Designing a minibinder against a Coriobacteriales DUF2442 domain-containing protein

The binder covered two neighbouring patches on a DUF2442 domain-containing protein from Coriobacteriales: a ridge of proline, tryptophan and tyrosine where a loop ran into a helix, and a set of strand residues bearing acidic side chains. All structures and outcomes here came from computational prediction, and none was measured in an assay.

Target sequence, possibly a single domain of the protein: MLQPRLTSVKPLDTLRLLLVYEDGDTREFDVAPYANGPWYGELADAAYFRSVRISDGGTGIEWPHGQDIAPHELHDLSKPVTQS

Starting binder, 93 residues: SYPTAEDIEEGLEIMKSMKKYDQLRMAIMLLYAYLGGSGKVYHLLMILEEKGEEAVDEVLEKLEELHKKIMERVGDKEVEKIFNEMFELVRNN

Here is the predicted structure of the unmutated complex.
């Protein structure tokens, strides 16, 4: 399964991310459903959440301690940003 | 929301009757569920499903390395031990 490459990930309020892909496709992703449990619960900390980076390979995201979100989940579950 | 140590132990018992490939696939799915979703763990499942039985040893090695790194941070020794038993079960099948 081919996934588009990200050019930007920007943390927003309330465990949300703004994703910009190479073709300009801009999407919003809600991390809140992931931010629980023994591994991903750390994401509920706002300072840590803001440390997100685009992962190696350019299609996914990860946080410094190793939490990540699979490229297909990131793209397929995100929602397009609608401009006025 | 995610499986308890008891749920994971039950999975270990179920695995004992499976072929090596299915054992590994189940171990990956249990770790994925326990963590609450991991792209790195899911990627190993994709490799295993794409390549089939010939990838079992390679995927197991990578899964063990990833599990060790994660569990050092999580710190749940009971769960860590159960997963290590699963990996031994796969290796010895």
């Amino acid at each position: 399964m081919l996934q588009p490459r990200l050019t930007s990930v920007k943390p927003l309020d309330t465990l949300r991310l703004l994703l910009v892909y190479e073709d300009g496709d801009t999407r919003e992703f809600d991390v809140a459903p992931y931010a629980n449990g023994p591994w991903y619960g750390e994401l509920a900390d706002a300072a840590y959440f803001r440390s997100v980076r685009i992962s190696d390979g350019g299609t996914g995201i990860e946080w410094p301690h190793g939490q990540d979100i699979a490229p297909h989940e990131l793209h397929d579950l995100s929602k397009p940003v609608t401009q006025s | 929301s995610y499986p308890t140590a008891e749920d994971i132990e039950e999975g270990l018992e179920i695995m004992k009757s499976m072929k090596k490939y299915d054992q590994l696939r189940m171990a990956i799915m249990l770790l994925y569920a326990y963590l609450g979703g991991s792209g790195k763990v899911y990627h190993l499942l994709m490799i295993l499903e794409e390549k089939g039985e010939e990838a079992v040893d390679e995927v197991l090695e990578k899964l063990e390395e990833l599990h060790k790194k994660i569990m050092e941070r999580v710190g749940d020794k009971e769960v860590e031990k159960i997963f290590n038993e699963m990996f031994e079960l796969v290796r010895n099948n």

In the starting model, binder Tyr2, Tyr34, Leu35, Ile70, Arg73 and Val74 gathered around target Pro38 and Trp39. Binder Gly39 and Lys40 met the acidic patch, which included target Glu62 and Asp68. Each variant was made from the best design so far, called the incumbent, and compared with it.

1. Binder Tyr34 to Leu changed a helix 2 residue that had rested against target Pro38. With leucine in place, the target was predicted to be engaged worse than by the incumbent. The model could not place this variant with confidence. Aromatic rings often stack well on proline, and leucine probably offered a poorer surface.

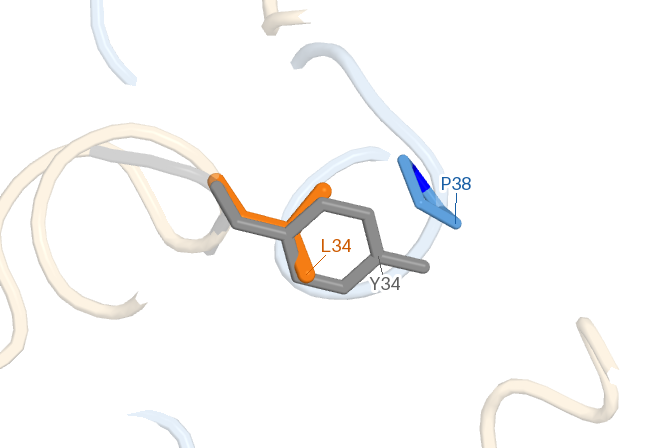
Binder Tyr34 to Leu beside target Pro38, with the old side chain gray, the new one orange and target residues blue. These views use one predicted model apiece and draw its polar contacts as dashes; the discussion ignores those that don't recur across predictions.

2. Binder Tyr34 to Arg came with Val74 to Ala in helix 4. Both old residues had touched target Pro38, and the valine also met target Trp39. Introducing the pair greatly decreased predicted affinity. No reliable binding arrangement emerged. Either replacement could have weakened the nonpolar cover over the ridge.

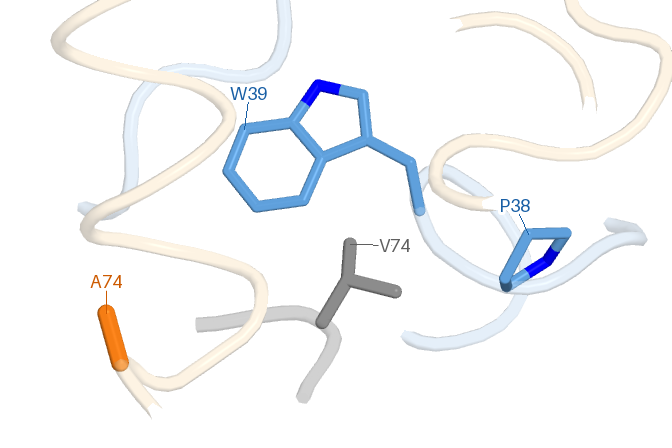
Binder Val74 to Ala, overlaid on the earlier design's pose, with target Pro38 and Trp39.

3. Binder Arg73 to His altered a helix 4 residue that had lain against target Trp39 and His65, hydrogen-bonded to that histidine and formed a salt bridge with target Glu42. Against the incumbent, the replacement was predicted to give a better binder, and it was carried forward. His73 kept the packing without either polar link. Elsewhere, binder Tyr2 gained hydrogen bonds and packing with target Asn36, while binder Tyr32 lost its hydrogen bond to target Glu73. A compact ring may have suited this spot better than a long, flexible side chain.

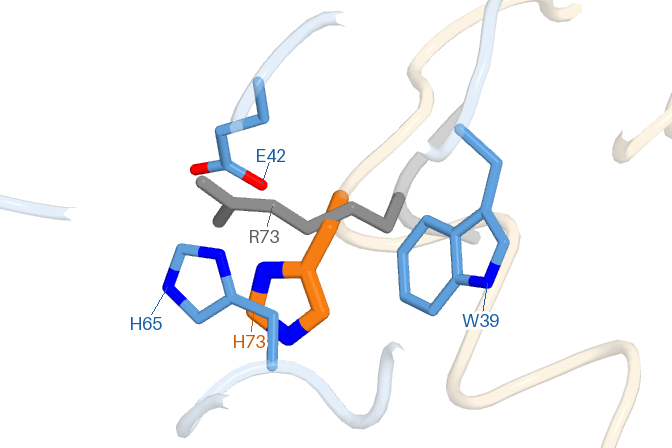
Binder Arg73 to His with target Trp39, Glu42 and His65.

4. Binder Tyr34 to Val put a short, branched side chain where the ring had met target Pro38. With valine in place, modelled engagement of the target was worse than the incumbent's. Val34 only grazed the proline, suggesting that it lacked the necessary reach.

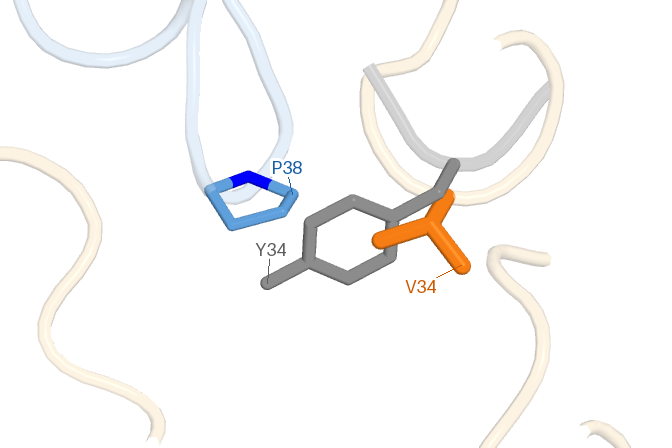
Binder Tyr34 to Val beside target Pro38.

5. Binder Tyr34 to Met exchanged the same ring on target Pro38 for a flexible nonpolar chain. Introducing methionine sharply decreased computed affinity. The binder's placement became uncertain. Taken with leucine and valine, this suggested that hydrophobic character alone was insufficient here.

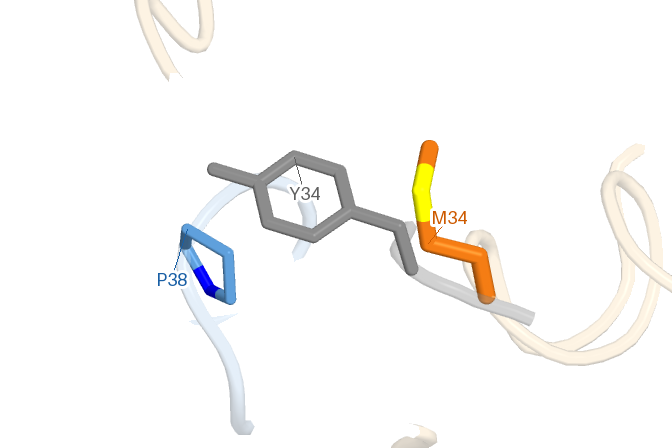
Binder Tyr34 to Met beside target Pro38.

6. Binder Tyr34 to Phe was combined with Ile70 to Leu in helix 4. The tyrosine had contacted target Pro38, and the isoleucine target Trp39. Against the incumbent, the pair was predicted to leave a far poorer binder. There was no dependable model of the complex. Both replacements were chemically conservative, and the cost could have come from the missing hydroxyl, the shifted branch point or both.

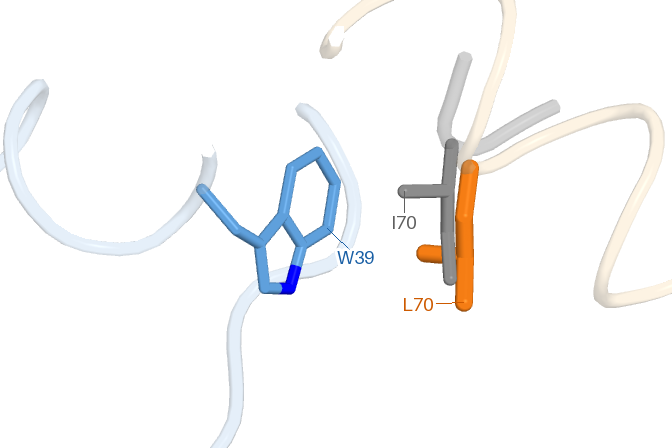
Binder Ile70 to Leu beside target Trp39.

7. Binder Ser38 to Pro changed the loop between helices 2 and 3, where the serine had made a backbone hydrogen bond to target Tyr40. With proline in place, the target was predicted to be engaged better, and this variant became the incumbent. The new proline leaned on target Tyr40 instead of hydrogen-bonding to it, and binder Lys40 lost its salt bridge to target Asp68. Nonpolar contact and a stiffer loop plausibly outweighed those losses.

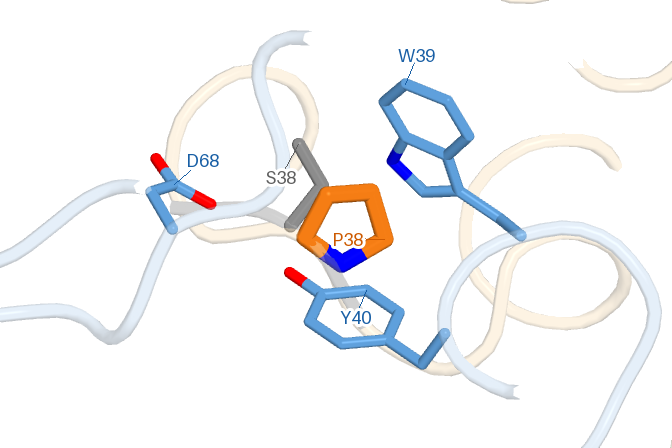
Binder Ser38 to Pro with target Trp39, Tyr40 and Asp68.

8. Binder Gly39 to Asn added a side chain at the start of helix 3, where the glycine backbone had hydrogen-bonded to target Asp68. Introducing asparagine into this incumbent greatly decreased expected affinity. The variant had no trustworthy docked position, so contacts could not explain the drop.

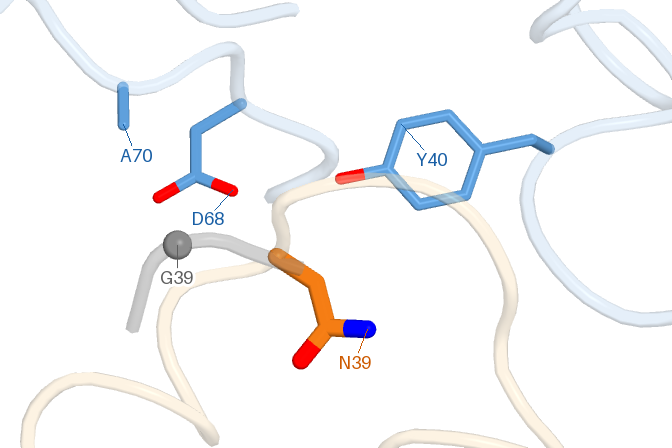
Binder Gly39 to Asn, overlaid on the earlier design's pose, with target Tyr40, Asp68 and Ala70.

9. Binder Lys40 to Arg was paired with Val74 to Phe. The lysine, in helix 3, had formed a salt bridge with target Glu62, a hydrogen bond to the backbone of target Gly66, and both packing and a backbone hydrogen bond with target Asp68. The valine had sat against target Pro38 and Trp39. Against the incumbent, the pair was predicted to make a much poorer binder. Its position on the target was unresolved. Arginine preserved the charge, but either larger side chain might have crowded its site.

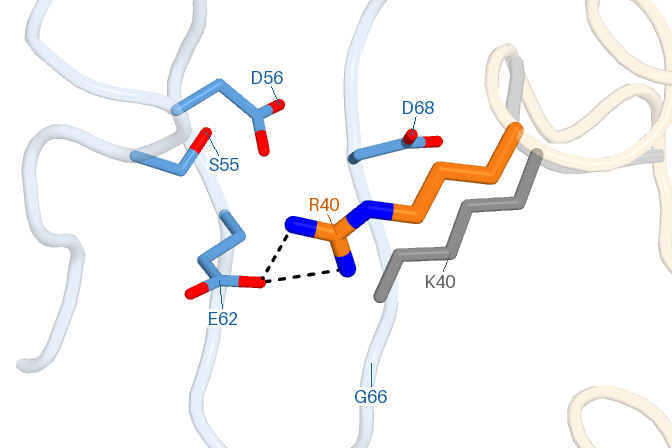
Binder Lys40 to Arg with target Ser55, Asp56, Glu62, Gly66 and Asp68.

10. Binder Tyr34 to Ala and Lys40 to Gln changed the ring on target Pro38 and the lysine that had reached target Glu62, Gly66 and Asp68. With both in place, predicted engagement was far worse than the incumbent's. No convincing complex was found. Losing a ring at the ridge and a charge at the acidic patch may both have mattered, though their shares could not be separated.

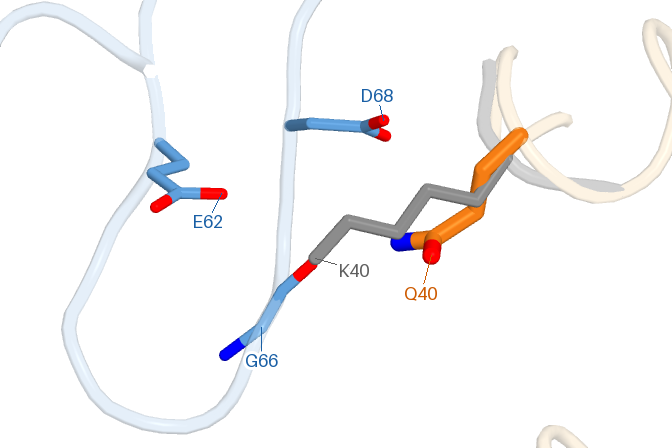
Binder Lys40 to Gln, overlaid on the earlier design's pose, with target Glu62, Gly66 and Asp68.

11. Binder Gly39 to Tyr came with Lys40 to Tyr. Both old residues had made backbone hydrogen bonds to target Asp68, and the lysine had also engaged target Glu62 and Gly66. Introducing the tyrosines steeply decreased modelled affinity. Both backbone bonds survived, with binder Tyr39 lying against target Ala70 and Pro71, and binder Tyr40 against target Asp68. The links to target Glu62 and Gly66 were gone, and the added packing apparently did not compensate, although neither replacement was tested alone.

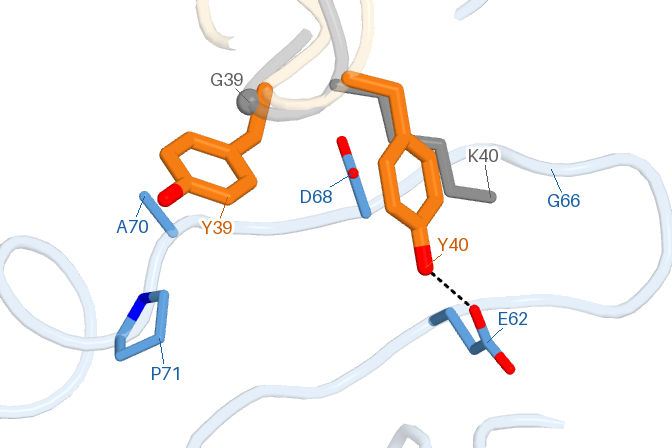
Binder Lys40 to Tyr and Gly39 to Tyr with target Glu62, Gly66, Asp68, Ala70 and Pro71.

12. Binder Leu35 to Trp enlarged a helix 2 residue that had nestled against target Trp39. Against the incumbent, the replacement was predicted to leave a far weaker binder. The model gave no assured placement, perhaps because an indole could not fit among the other binder residues surrounding the target's tryptophan.

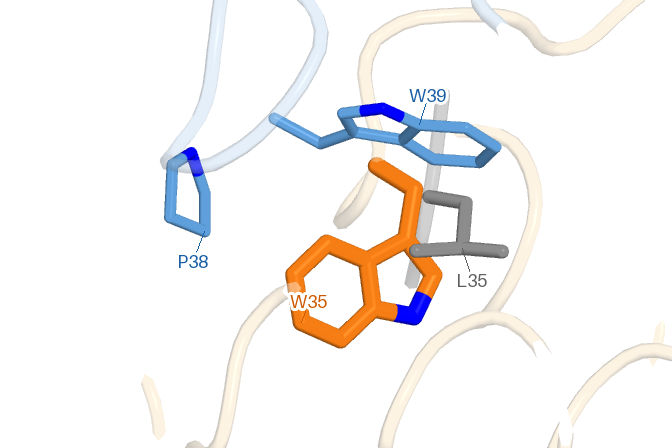
Binder Leu35 to Trp with target Pro38 and Trp39.

13. Binder Tyr2 to Lys changed the N-terminal loop, where this incumbent's tyrosine had touched target Gly37 and Pro38. With lysine in place, the target was predicted to be engaged less well. Lys2 hydrogen-bonded to target Asn36 and still touched Gly37, but no longer covered the target's proline. That loss may have outweighed contacts regained elsewhere, between binder Tyr32, Lys40 and Tyr42 and target Glu73, Asp68 and His72, respectively.

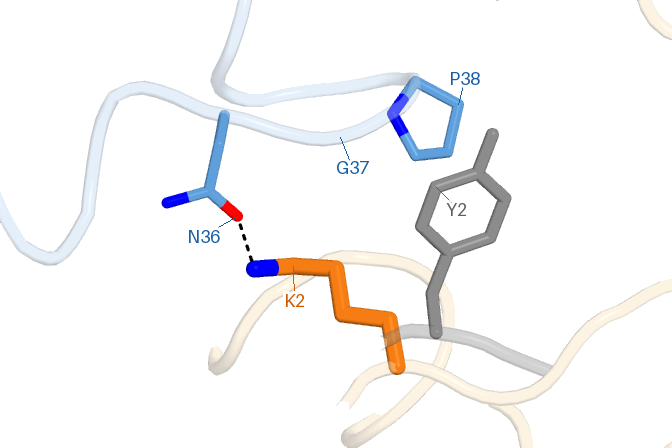
Binder Tyr2 to Lys with target Asn36, Gly37 and Pro38.

14. Binder Val74 to Leu lengthened the side chain that had met target Pro38 and Trp39. Introducing leucine greatly decreased computed affinity. Leu74 still touched both residues, but binder Lys40 lost its hydrogen bond to the backbone of target Gly66. The extra bulk may have nudged the binder enough to disturb the other patch.

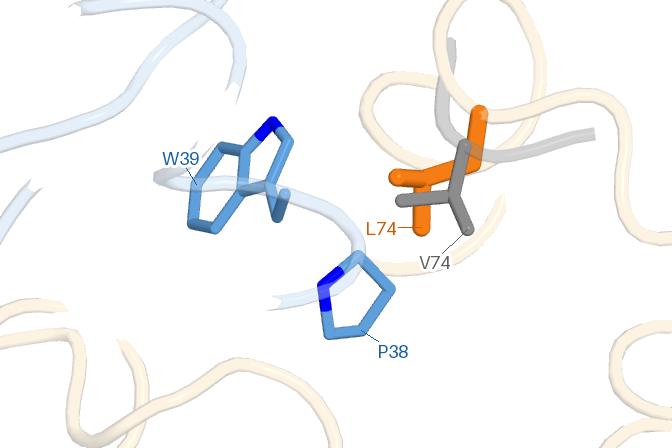
Binder Val74 to Leu with target Pro38 and Trp39.

15. Binder Val74 to Ala, now on its own, shortened that side chain against target Pro38 and Trp39. Relative to the incumbent, the result was predicted to be a much poorer binder. Ala74 scarcely reached either residue and probably left a gap. Together with the leucine result, this pointed to a site closely matched to valine's size.

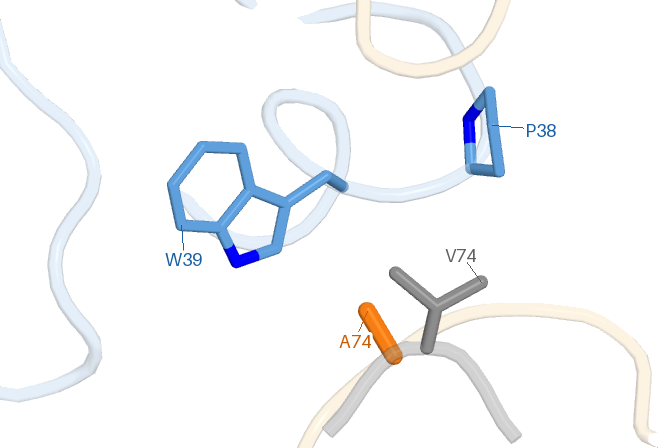
Binder Val74 to Ala with target Pro38 and Trp39.

16. Binder Leu12 to Lys was combined with Gly39 to Asn. The leucine, in helix 1, had made no consistent target contact, while the glycine backbone had bonded to target Asp68. With both in place, predicted engagement was better than the incumbent's, and both were carried forward. Asn39 kept the backbone bond and added contact with target Ala70, and binder Lys40 recovered its salt bridge to target Asp68. Lys12 found no lasting partner on the target. The asparagine alone had fared far worse on the same incumbent in variant 8, so its effect evidently depended on position 12, in a way the contacts did not explain.

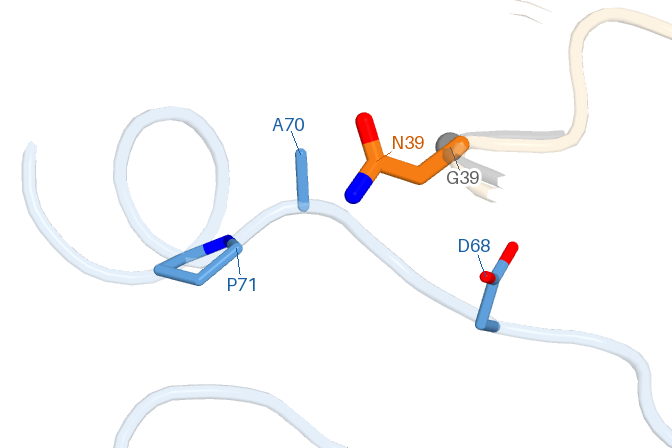
Binder Gly39 to Asn with target Asp68, Ala70 and Pro71.

17. Binder Leu35 to Lys came with Lys40 to Gln. The leucine had touched target Trp39, and the lysine had bridged target Glu62 and Asp68 while hydrogen-bonding to target Gly66. Introducing the pair sharply decreased predicted affinity. The binder could not be positioned reliably. Adding charge beside the tryptophan and removing it from the acidic patch were both plausible causes.

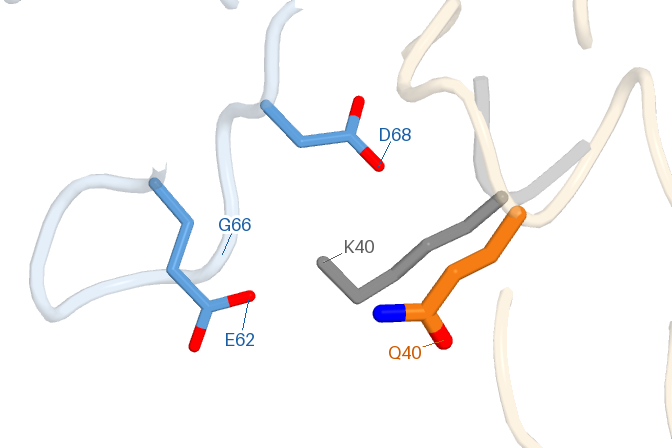
Binder Lys40 to Gln, overlaid on the earlier design's pose, with target Glu62, Gly66 and Asp68.

18. Binder Tyr2 to Arg was paired with Gly75 to Lys. In this incumbent, the tyrosine had hydrogen-bonded to target Asn36 and lain along target Asn36, Gly37 and Pro38. The glycine, in the loop after helix 4, had no persistent target contact. Against the incumbent, the pair was predicted to give a better binder, and both were kept. Arg2 bonded to target Asn36 and, unlike the earlier lysine, stayed against target Pro38. Lys75 made no regular contact, while binder Pro38 gained one with target Trp39. Arginine's flat guanidinium group may have stood in for the ring, but neither replacement could be credited alone.

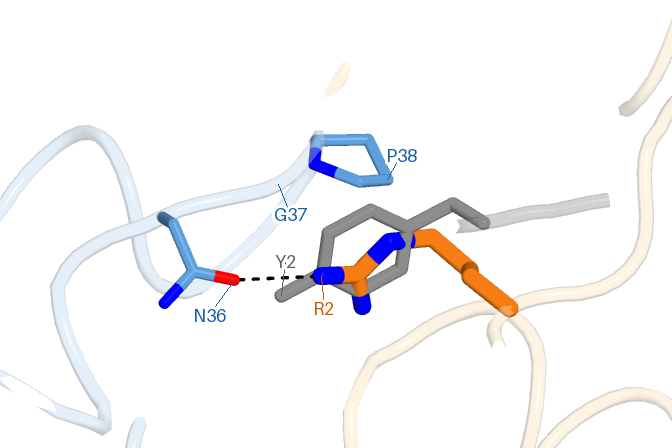
Binder Tyr2 to Arg with target Asn36, Gly37 and Pro38.

19. Binder Pro38 to Lys changed the loop residue that had rested on target Trp39 and Tyr40. With lysine in place, modelled engagement was far worse than the incumbent's. The prediction settled on no clear arrangement. A flexible, charged residue probably gave up both the loop's stiffness and its fit against the aromatic rings.

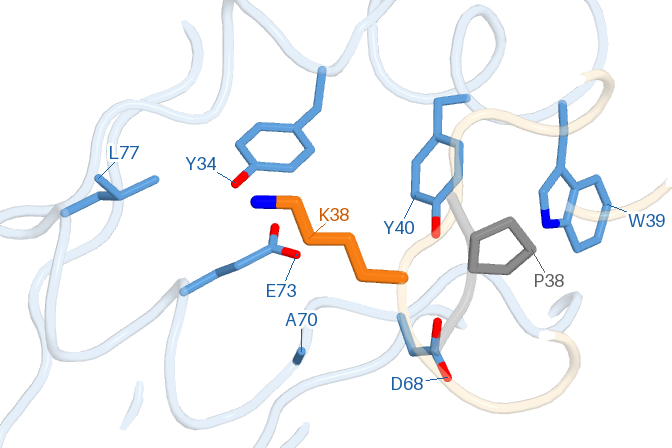
Binder Pro38 to Lys, overlaid on the earlier design's pose, with target Tyr34, Trp39, Tyr40, Asp68, Ala70, Glu73 and Leu77.

The best design overall was variant 18, which carried Tyr2 to Arg, Leu12 to Lys, Ser38 to Pro, Gly39 to Asn, Arg73 to His and Gly75 to Lys. It was predicted to bind far better than the starting design, and its interface was modelled with confidence.

Final binder: SRPTAEDIEEGKEIMKSMKKYDQLRMAIMLLYAYLGGPNKVYHLLMILEEKGEEAVDEVLEKLEELHKKIMEHVKDKEVEKIFNEMFELVRNN

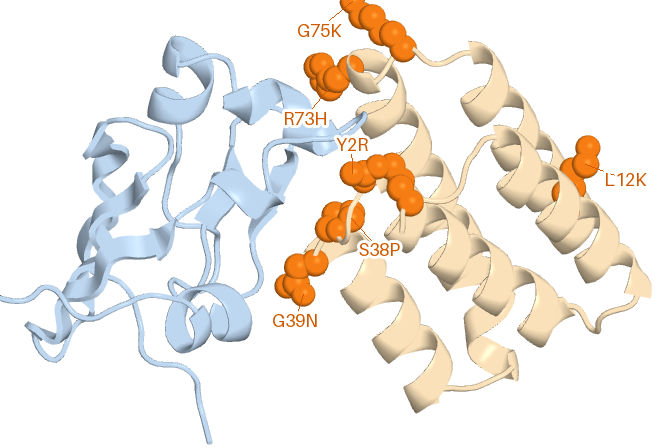
The whole final complex, with the target pale blue, the binder pale orange and side chains that differ from the start as orange spheres.

The predictions favored a close-fitting, largely nonpolar cradle around target Pro38, Trp39 and Tyr40. On the binder, this meant tyrosine at 34, leucine at 35, proline at 38, histidine at 73 and valine at 74, along with isoleucine at 70, which was changed only in a pair. At the acidic patch, they favored binder Lys40 reaching target Glu62, Gly66 and Asp68, with backbone hydrogen bonds from binder positions 39 and 40 to that aspartate. Every variant lacking this lysine fared far worse, though each carried a second replacement. Binder Asn39 was favored only together with Lys12. Binder Arg2, which bonded to target Asn36 while covering target Pro38, was favored in company with Lys75.

The predictions argued against aliphatic residues at binder position 34, tryptophan at 35, lysine at 2 or 38, and either shrinking or enlarging Val74. A snug fit over the ridge appeared to count for more than extra polar contacts around its edges.